Side-chain substitutions in a minibinder against a Pierini lipase domain-containing protein

The starting design is a helical minibinder of 79 residues that lays its first helix across the target, a lipase domain-containing protein from Pierini.

Target sequence: MKEFLIIITLTLVGTSTCLIDRIANPDLGVSSGLLPYCPGVEKNSTFTRETLNRFHMRIYSLTEHGVEIQKDYPIESFFTHIVRDKLFDLKKKTVVYAEAYYDSTFDPLNKKIASLYCNMGYNVLISETLTVLSRHYPKSVRLSRAVGLKIGELLVKLVDNGLDVANLELVGMSIGAHVISYAAKHLIAVRGKKAFKLTGLDPAGPCFRNQPPDEIFSSQDAERVSAIHTNIDVFGMSRAFGQVDFYVNGGEFQPGALPDPVCLAVCSHIKALEYYTHILQYPRSFIGVKCDSIQDARLSKCFGNKERNLAGPLTDFSKPGIYYLPTKLEYPYYAGEEGLVPENEPFEKYTLQVNSEDVYVA

Starting binder sequence: GKLEKRLAHLLFDLYVAYMMFYLFFKYLAAVSDPDSDDGKEYKRLATNPAALAEYTLDFIKKNNPGAFDPKSFDSDDDD

Computed backbone of the complex, before any changes:
Amino acid sequence: MKEFLIIITLTLVGTSTCLIDRIANPDLGVSSGLLPYCPGVEKNSTFTRETLNRFHMRIYSLTEHGVEIQKDYPIESFFTHIVRDKLFDLKKKTVVYAEAYYDSTFDPLNKKIASLYCNMGYNVLISETLTVLSRHYPKSVRLSRAVGLKIGELLVKLVDNGLDVANLELVGMSIGAHVISYAAKHLIAVRGKKAFKLTGLDPAGPCFRNQPPDEIFSSQDAERVSAIHTNIDVFGMSRAFGQVDFYVNGGEFQPGALPDPVCLAVCSHIKALEYYTHILQYPRSFIGVKCDSIQDARLSKCFGNKERNLAGPLTDFSKPGIYYLPTKLEYPYYAGEEGLVPENEPFEKYTLQVNSEDVYVA
Amino acid sequence: GKLEKRLAHLLFDLYVAYMMFYLFFKYLAAVSDPDSDDGKEYKRLATNPAALAEYTLDFIKKNNPGAFDPKSFDSDDDD
């Protein structure tokens, strides 16, 4: 009982602090959130030979019999291996996915992303970064630029050997959003070519919040840039990054994480990846309503707007801006048009469910 | 001060690593054969906080030698 009350009190204090911030400082575009600046993070980094040899790319492909196979190679020799083993088809669309801090290609969510894209006919490349992006966090932030550079060098080799950038997409979760940004920036810098699309899944905020646009995930990194925001004040960022940005349930916290209060911030953050697996499966069901400001999205005050957009593969980039995207608490999470009314606000619905009994006897 | 900032960064690393491994093993348990040796271990790590904390600390120690040594931070570029 006392531990539960302490947790609830800490959550309410944290929520009240965020609300005060939101009222006093609406739409500044830079939240003071968790770790807004990390001294020394701008300094260079490099790999030891041993570390670089353990930095792999994984390719997912379908055999002629429809069987999914997976191959890992060190990033430095990856291009040579996929050509030799005939694993990469230049005629297919290609997706490059970069993982979160402390994540791995063995994560079922990352395997699900790979499987979904394979079934859509993509070449699927995933950077295996657990061995490199699991260092002390500020050092991992420094190293993320070198990780992105290595992926960018691979992209240059692919483009030089016939990959059409109109068939190239990159997706990144958290720190991985900045990694794919660095890869895309490298391709632009050395070949003047932009990928077709970049998607940021709750791009990392800690140690990135105050960095200039050329050091983070940004709208200039591809022809089409979109972001999905689920934990903007803690592990994500409040800044709108792309031509089209979605603030899921307002972008601060996800109501499905409330039953697990110790995981509230991390669980809200990872919901971006979990939602994306469902967005790919149900591309017409994750409907956002346009907001006039990030503050309106935070406060769930966008429902009077009539303009709609879809998160995911069917996003309409002729309708740029900020969108409030409602989700349900339960699988498969999509809320459709039903979610675009104030009465179905998911935090309010969660609280009503907690208080469902007519009389609480303590 | 400098000590408070170092503790905040250390707690950040510990919390994030623990929670990421929690979710990782929770999802692995959900998609694995519960009667296999691997499935049993995934469930054990996902449902036993002490076991998961031990796993997380062992991973951090192996992957970041000296991470908990105060002297390793004295030569850190963050100074």
């Amino acid at each position: 009982m006392k531990e539960f009350l302490i947790i609830i009190t800490l959550t309410l204090v944290g929520t009240s602090t965020c609300l005060i911030d939101r009222i006093a400082n609406p739409d500044l575009g830079v939240s003071s959130g968790l770790l807004p600046y990390c001294p020394g993070v701008e300094k260079n980094s490099t790999f030891t030979r041993e570390t670089l040899n353990r930095f792999h790319m994984r390719i997912y492909s379908l055999t002629e019999h429809g069987v999914e196979i997976q191959k890992d190679y060190p990033i430095e020799s990856f291009f040579t291996h996929i050509v030799r083993d005939k694993l990469f088809d230049l005629k297919k669309k290609t997706v490059v996915y970069a993982e979160a801090y402390y994540d791995s290609t063995f994560d079922p969510l990352n395997k699900k992303i790979a499987s979904l894209y394979c079934n859509m006919g993509y070449n699927v490349l995933i950077s295996e970064t657990l061995t490199v992006l699991s260092r002390h966090y500020p050092k991992s932030v420094r190293l993320s630029r070198a990780v992105g550079l290595k992926i960018g060098e691979l992209l240059v080799k692919l483009v030089d050997n016939g990959l059409d950038v109109a068939n190239l997409e990159l997706v990144g979760m958290s720190i991985g959003a900045h990694v794919i940004s660095y890869a895309a920036k490298h391709l632009i810098a050395v070949r003047g070519k932009k990928a077709f699309k970049l998607t940021g899944l709750d791009p990392a905020g800690p140690c990135f919040r105050n960095q200039p646009p050329d050091e983070i995930f940004s709208s200039q990194d591809a022809e089409r840039v979109s972001a999905i925001h689920t934990n903007i004040d803690v592990f994500g960022m409040s800044r709108a990054f792309g031509q089209v940005d979605f603030y899921v349930n307002g972008g601060e916290f996800q109501p499905g994480a409330l039953p697990d209060p110790v995981c509230l911030a991390v669980c809200s953050h990872i919901k971006a990846l979990e939602y994306y697996t469902h967005i790919l499966q149900y591309p017409r069901s994750f409907i956002g309503v346009k907001c006039d400001s990030i503050q309106d999205a935070r406060l769930s005050k966008c429902f009077g707007n009539k303009e709609r957009n879809l998160a995911g593969p069917l996003t309409d980039f002729s309708k740029p801006g900020i969108y409030y995207l409602p989700t349900k608490l339960e699988y498969p999470y999509y809320a459709g048009e039903e979610g675009l009314v104030p009465e179905n606000e998911p935090f309010e619905k969660y609280t009503l469910q907690v208080n469902s009994e007519d009389v609480y006897v303590a | 001060g400098k000590l408070e900032k170092r503790l905040a960064h250390l707690l950040f690393d510990l919390y994030v690593a623990y929670m990421m491994f929690y979710l990782f093993f929770k999802y692995l348990a959900a998609v694995s054969d519960p009667d296999s040796d691997d499935g049993k271990e995934y469930k054990r790590l996902a449902t036993n906080p002490a076991a998961l904390a031990e796993y997380t600390l062992d991973f951090i120690k192996k992957n970041n030698p000296g991470a908990f040594d105060p002297k390793s931070f004295d030569s850190d570029d963050d100074d």

Along that helix, binder Phe12, Tyr15, Val16 and Met20 meet a largely nonpolar target surface that includes Tyr101, Tyr102 and Phe235, while binder Asp13 supplies hydrogen bonds. The far end of the helix reaches target Pro108, and Phe59 in the binder's third helix adds packing alongside. All structures and binding changes described here are computational predictions, not experimental observations. Each candidate is made from, and compared with, the best design so far, called the reference.

1. Q: Binder Phe24, in the first helix, rests against target Phe106 and Asp107. What does Phe24Met do?

A: Predicted affinity increases, and this candidate becomes the reference. Met24 touches the same target residues, so the contacts alone do not explain the gain. A flexible side chain may fit this spot more comfortably than a rigid ring.

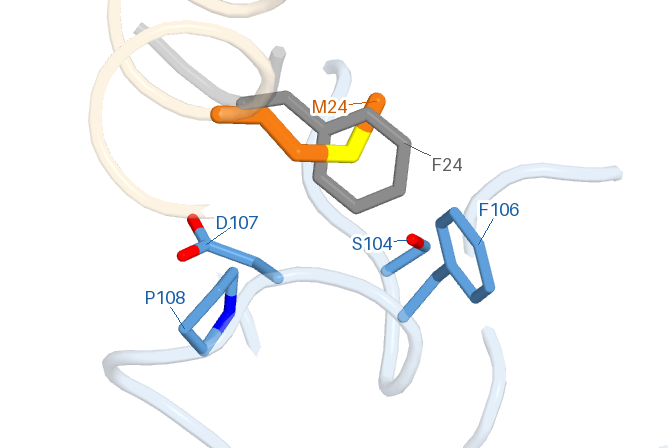
Phe24Met beside target Phe106 and Asp107, with the old side chain in gray, the new one in orange and target residues in blue. These views use one predicted model apiece and draw its polar contacts as dashes; the text follows the consensus of the predictions, so the two can differ.

2. Q: About a turn further along, binder Tyr27 lies against target Pro108 and Leu109. How does Tyr27Ile fare?

A: The candidate is expected to be a weaker binder, so the reference stands. Ile27 keeps those partners, but binder Val31 loses its contact with target Pro108. The shorter, branched side chain may seat this end of the helix less well.

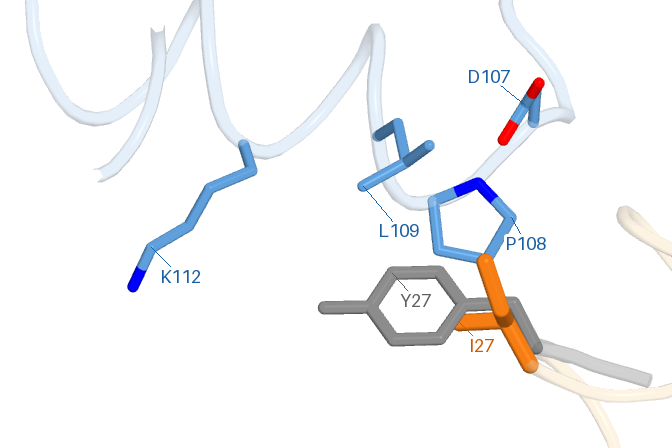
Tyr27Ile with target Asp107, Pro108, Leu109 and Lys112.

3. Q: What if the same Tyr27, in contact with target Pro108 and Leu109, takes a positive charge through Tyr27Arg?

A: The modelled interaction gets much stronger, and Arg27 joins the reference. It preserves the packing and forms salt bridges with target Asp107 and Glu274, while binder Asn63 gains contact with target Thr131. Arginine probably suits the site because its long stem covers the nonpolar patch and its tip pairs with nearby acids, which neither tyrosine nor isoleucine can match in charge.

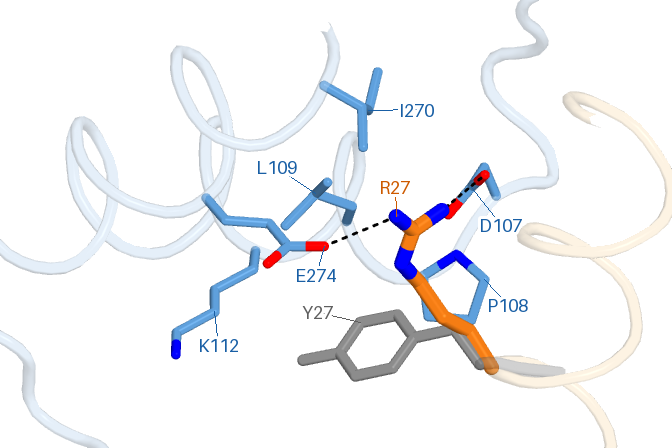
Tyr27Arg among target Asp107, Pro108, Leu109 and Glu274.

4. Q: Asp79, at the tip of the binder's acidic tail, has no lasting contact with the target. What follows from Asp79Asn?

A: Predicted affinity is about the same, and the substitution is not kept. Asn79 only grazes target Pro39. Elsewhere, binder Leu11 and Tyr15 pick up target Leu10, and Tyr15 leaves target Leu12. The charge on this terminal side chain seems to matter little here.

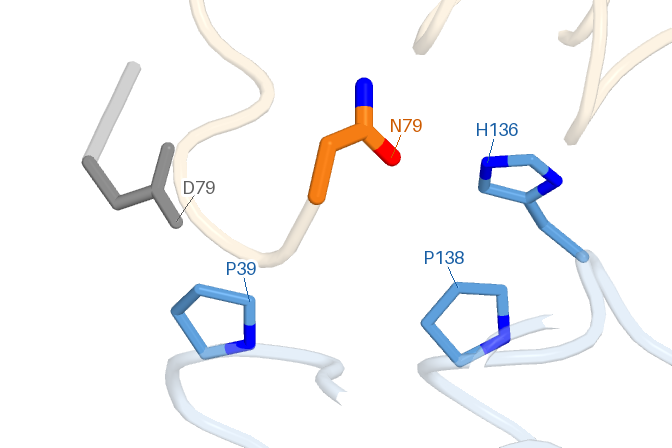
Asp79Asn near target Pro39, His136 and Pro138, with the old binder laid onto the new pose.

5. Q: Binder His9 touches target Leu35 and His136, and binder Met19 touches target Cys263 and Val266. Between them, Tyr15 lies against target Ile8, Leu12, Phe235 and Val266 and hydrogen-bonds to the backbone of target Val262. What comes of His9Tyr/Tyr15Leu/Met19Thr?

A: The modelled interaction is essentially unchanged, and the reference stays. Tyr9 adds target Pro138 to its partners, whereas Leu15 merely brushes target Phe235. Thr19 hydrogen-bonds to the target Val262 backbone and contacts that residue and Val266. Binder Tyr18 also reaches target Val262, while binder Leu23 loses target Cys263. Gains may offset the lost Tyr15 contacts, but the individual effects cannot be separated.

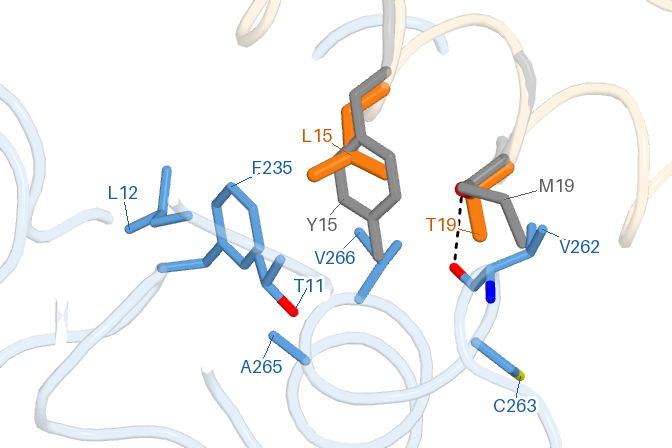
Tyr15Leu and Met19Thr with target Phe235, Val262, Cys263 and Val266.

6. Q: Binder Lys5 and Arg6, early in the first helix, have no consistent target partner, while Met19 sits on target Cys263 and Val266. How does Lys5Val/Arg6Phe/Met19Thr compare?

A: The combination is computed to be favorable, and all three substitutions enter the reference. Val5 and Phe6 only skim target Cys18 and His136, respectively, and Thr19 keeps the methionine's partners. Binder His9 gains target Pro138, and binder Tyr22 hydrogen-bonds to target Asp260. Binder Tyr15 loses target Leu12 and moves its hydrogen bond from the backbone of target Val262 to that of Cys263. The helix may settle better overall, though no single substitution can take the credit.

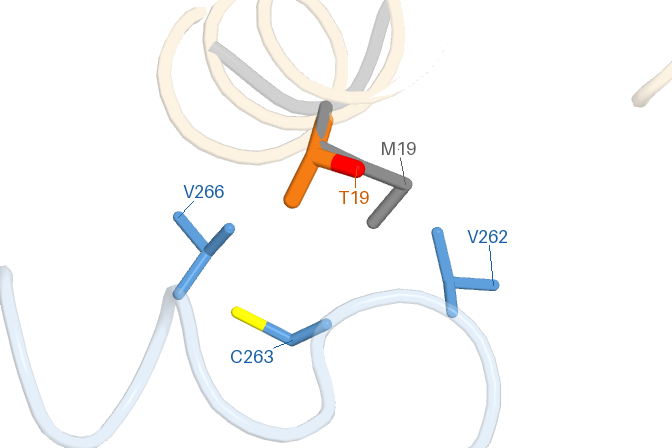
Met19Thr beside target Val262, Cys263 and Val266.

7. Q: Binder His9 now contacts target Leu35 and Pro138 and hydrogen-bonds to the target Tyr37 backbone. Phe73, in the binder's fourth helix, leans on target His136, and Asp76 in the tail lightly touches target Arg142. What is the effect of His9Leu/Phe73Glu/Asp76Gln?

A: Predicted affinity hardly moves, and none is carried forward. Leu9 retains only target Leu35, Glu73 grazes target His136 and Lys139, and Gln76 grazes that same lysine. Binder Asn64 gains contact with target Arg135 and a hydrogen bond to the target Ser134 backbone, which may compensate for the losses.

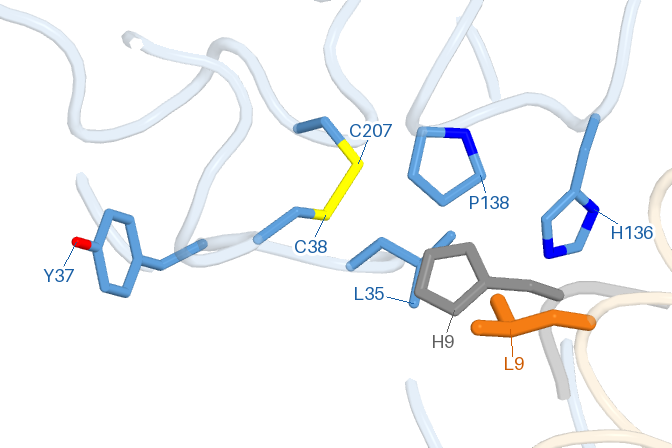
His9Leu with target Leu35, Tyr37 and Pro138.

8. Q: Binder His9 has the same partners as before, and Thr19 rests on target Cys263 and Val266. Binder Asp13 lies against target His136 and hydrogen-bonds to it, to target Tyr101 and to the target Tyr137 backbone. What happens with His9Phe/Asp13Phe/Thr19Phe?

A: Predicted affinity is far lower, and the reference is retained. The candidate cannot be placed reliably on the target, so its contacts are unknown. Asp13Phe is a plausible cause, since it puts a bulky ring where a small side chain made hydrogen bonds. However, Phe9 also gives up hydrogen bonding and Phe19 may crowd its site, so the blame is uncertain.

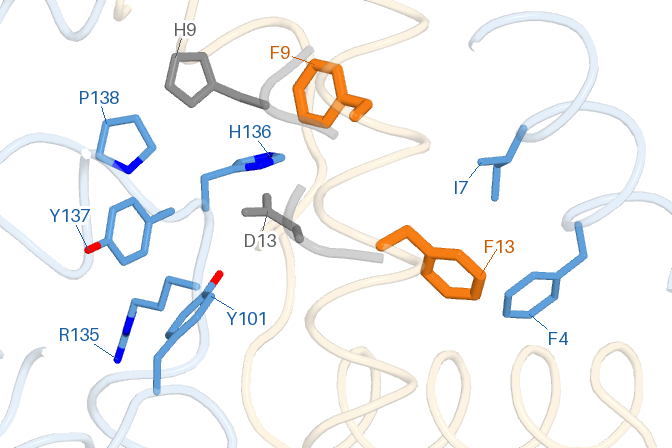
His9Phe and Asp13Phe near target Tyr101, His136 and Tyr137, with the candidate laid onto the earlier design's pose.

9. Q: Binder Phe73 sets its ring against target His136. What does Phe73Gln do alone?

A: It is computed to be roughly neutral, and Phe73 stays. Gln73 makes only glancing contact with target His136 and Lys139. Binder Asn64 again engages target Ser134 and Arg135, binder Tyr15 regains target Leu12, and binder His9 loses target Pro138. As in candidate 7, the ring appears dispensable, perhaps because other contacts adjust.

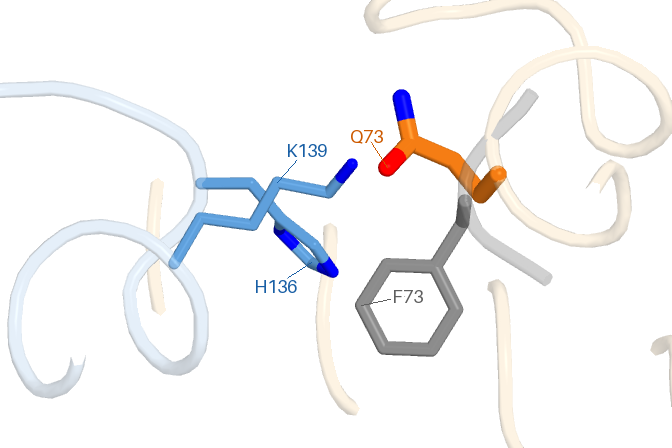
Phe73Gln beside target His136 and Lys139.

10. Q: Binder Glu4, near the start of the first helix, just brushes target Gly14 and Cys18. How does Glu4Met turn out?

A: The modelled interaction is about as strong as before, and the reference is unchanged. Met4 finds no stable partner, suggesting that this position is too peripheral for a nonpolar side chain to become buried.

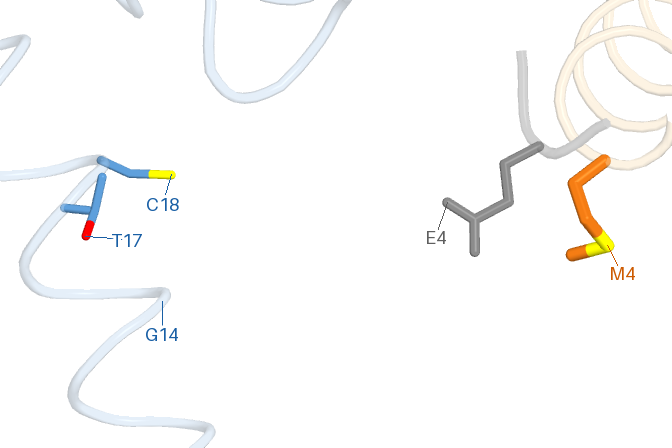
Glu4Met with target Gly14, Thr17 and Cys18.

11. Q: Binder Leu28, late in the first helix, contacts target Pro108. What results from Leu28Met?

A: Predicted affinity remains similar, so Leu28 is kept. Met28 covers the same proline, and either nonpolar side chain seems adequate. Binder Val5 gains contact with target Tyr37 and binder Tyr15 a hydrogen bond to the target Val262 backbone, without evident benefit.

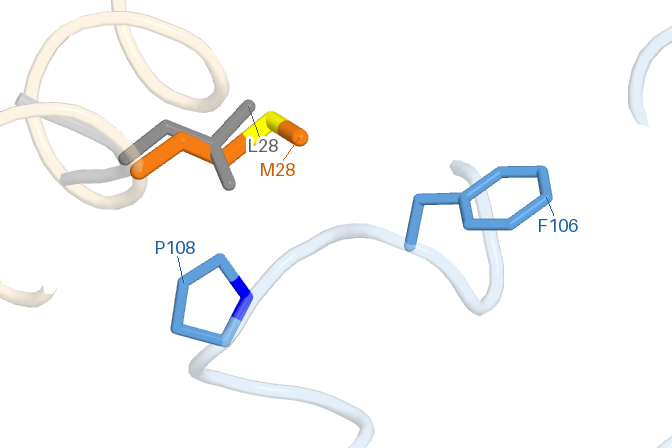
Leu28Met beside target Phe106 and Pro108.

12. Q: Ala53, in the binder's third helix, makes no sustained target contact. What does Ala53Phe bring?

A: The candidate is expected to bind about as well as the reference and is set aside. Phe53 likewise has no steady partner, although the backbone of binder Ala67 gains a hydrogen bond to target His136. Added bulk presumably offers little without a surface to meet.

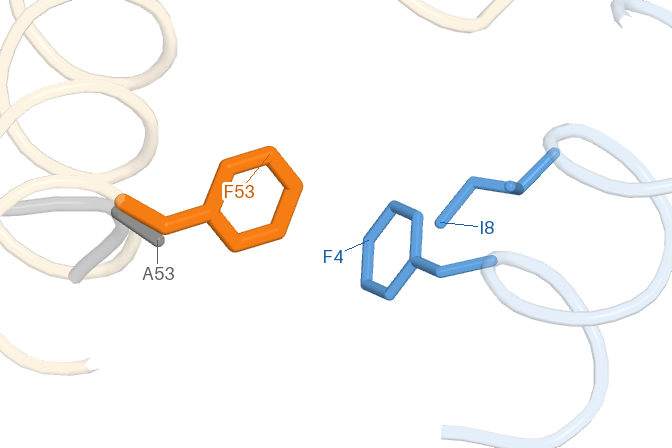
Ala53Phe with target Phe4 and Ile8.

13. Q: Asp74, in the binder's fourth helix, also makes no sustained target contact. What does Asp74Tyr bring?

A: Predicted affinity is higher, and the candidate becomes the reference. Tyr74 lies against target Pro39. Binder Val5 gains target Tyr37, binder Asn64 gains target Arg135, and the binder Gly66 backbone hydrogen-bonds to target His136. Aromatic rings often stack well on proline, so the tyrosine probably gives this helix an extra foothold.

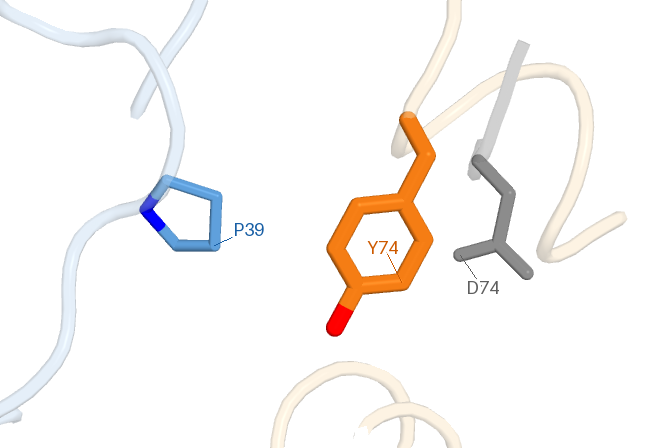
Asp74Tyr beside target Pro39.

The best design overall is candidate 13, which carries Lys5Val/Arg6Phe/Met19Thr/Phe24Met/Tyr27Arg/Asp74Tyr. Its predicted affinity is far higher than that of the starting design, and its interface is modelled with confidence.

Final binder sequence: GKLEVFLAHLLFDLYVAYTMFYLMFKRLAAVSDPDSDDGKEYKRLATNPAALAEYTLDFIKKNNPGAFDPKSFYSDDDD

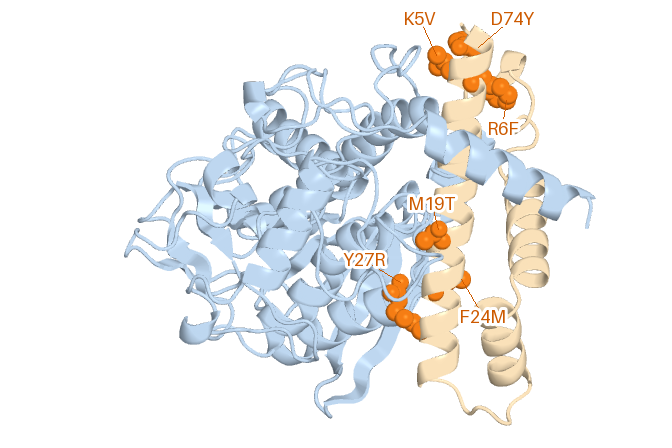
The whole final complex, with the target in pale blue, the binder in pale orange and the side chains that differ from the start as orange spheres.

For this target, the predictions favor a helix with a nonpolar face and well-placed polar groups. Binder Phe12, Val16, Met20 and Phe21, supported by Phe59, cover the area around target Tyr101, Tyr102 and Phe235, though their importance is inferred from contacts alone. The clearest preference is for arginine at binder position 27, within reach of target Asp107 and Glu274. Methionine is favored over phenylalanine at binder position 24, and tyrosine over aspartate at 74, against target Pro39. Binder Val5, Phe6 and Thr19 are supported only as a set.

The predictions argue against isoleucine at binder position 27 and against phenylalanine at 9, 13 and 19 together, which makes the hydrogen-bonding Asp13 prudent to keep. They show little return from the substitutions tried at binder positions 4, 28, 53, 73 and 79, and suggest adding nonpolar bulk only where there is both room for it and a target surface to rest on.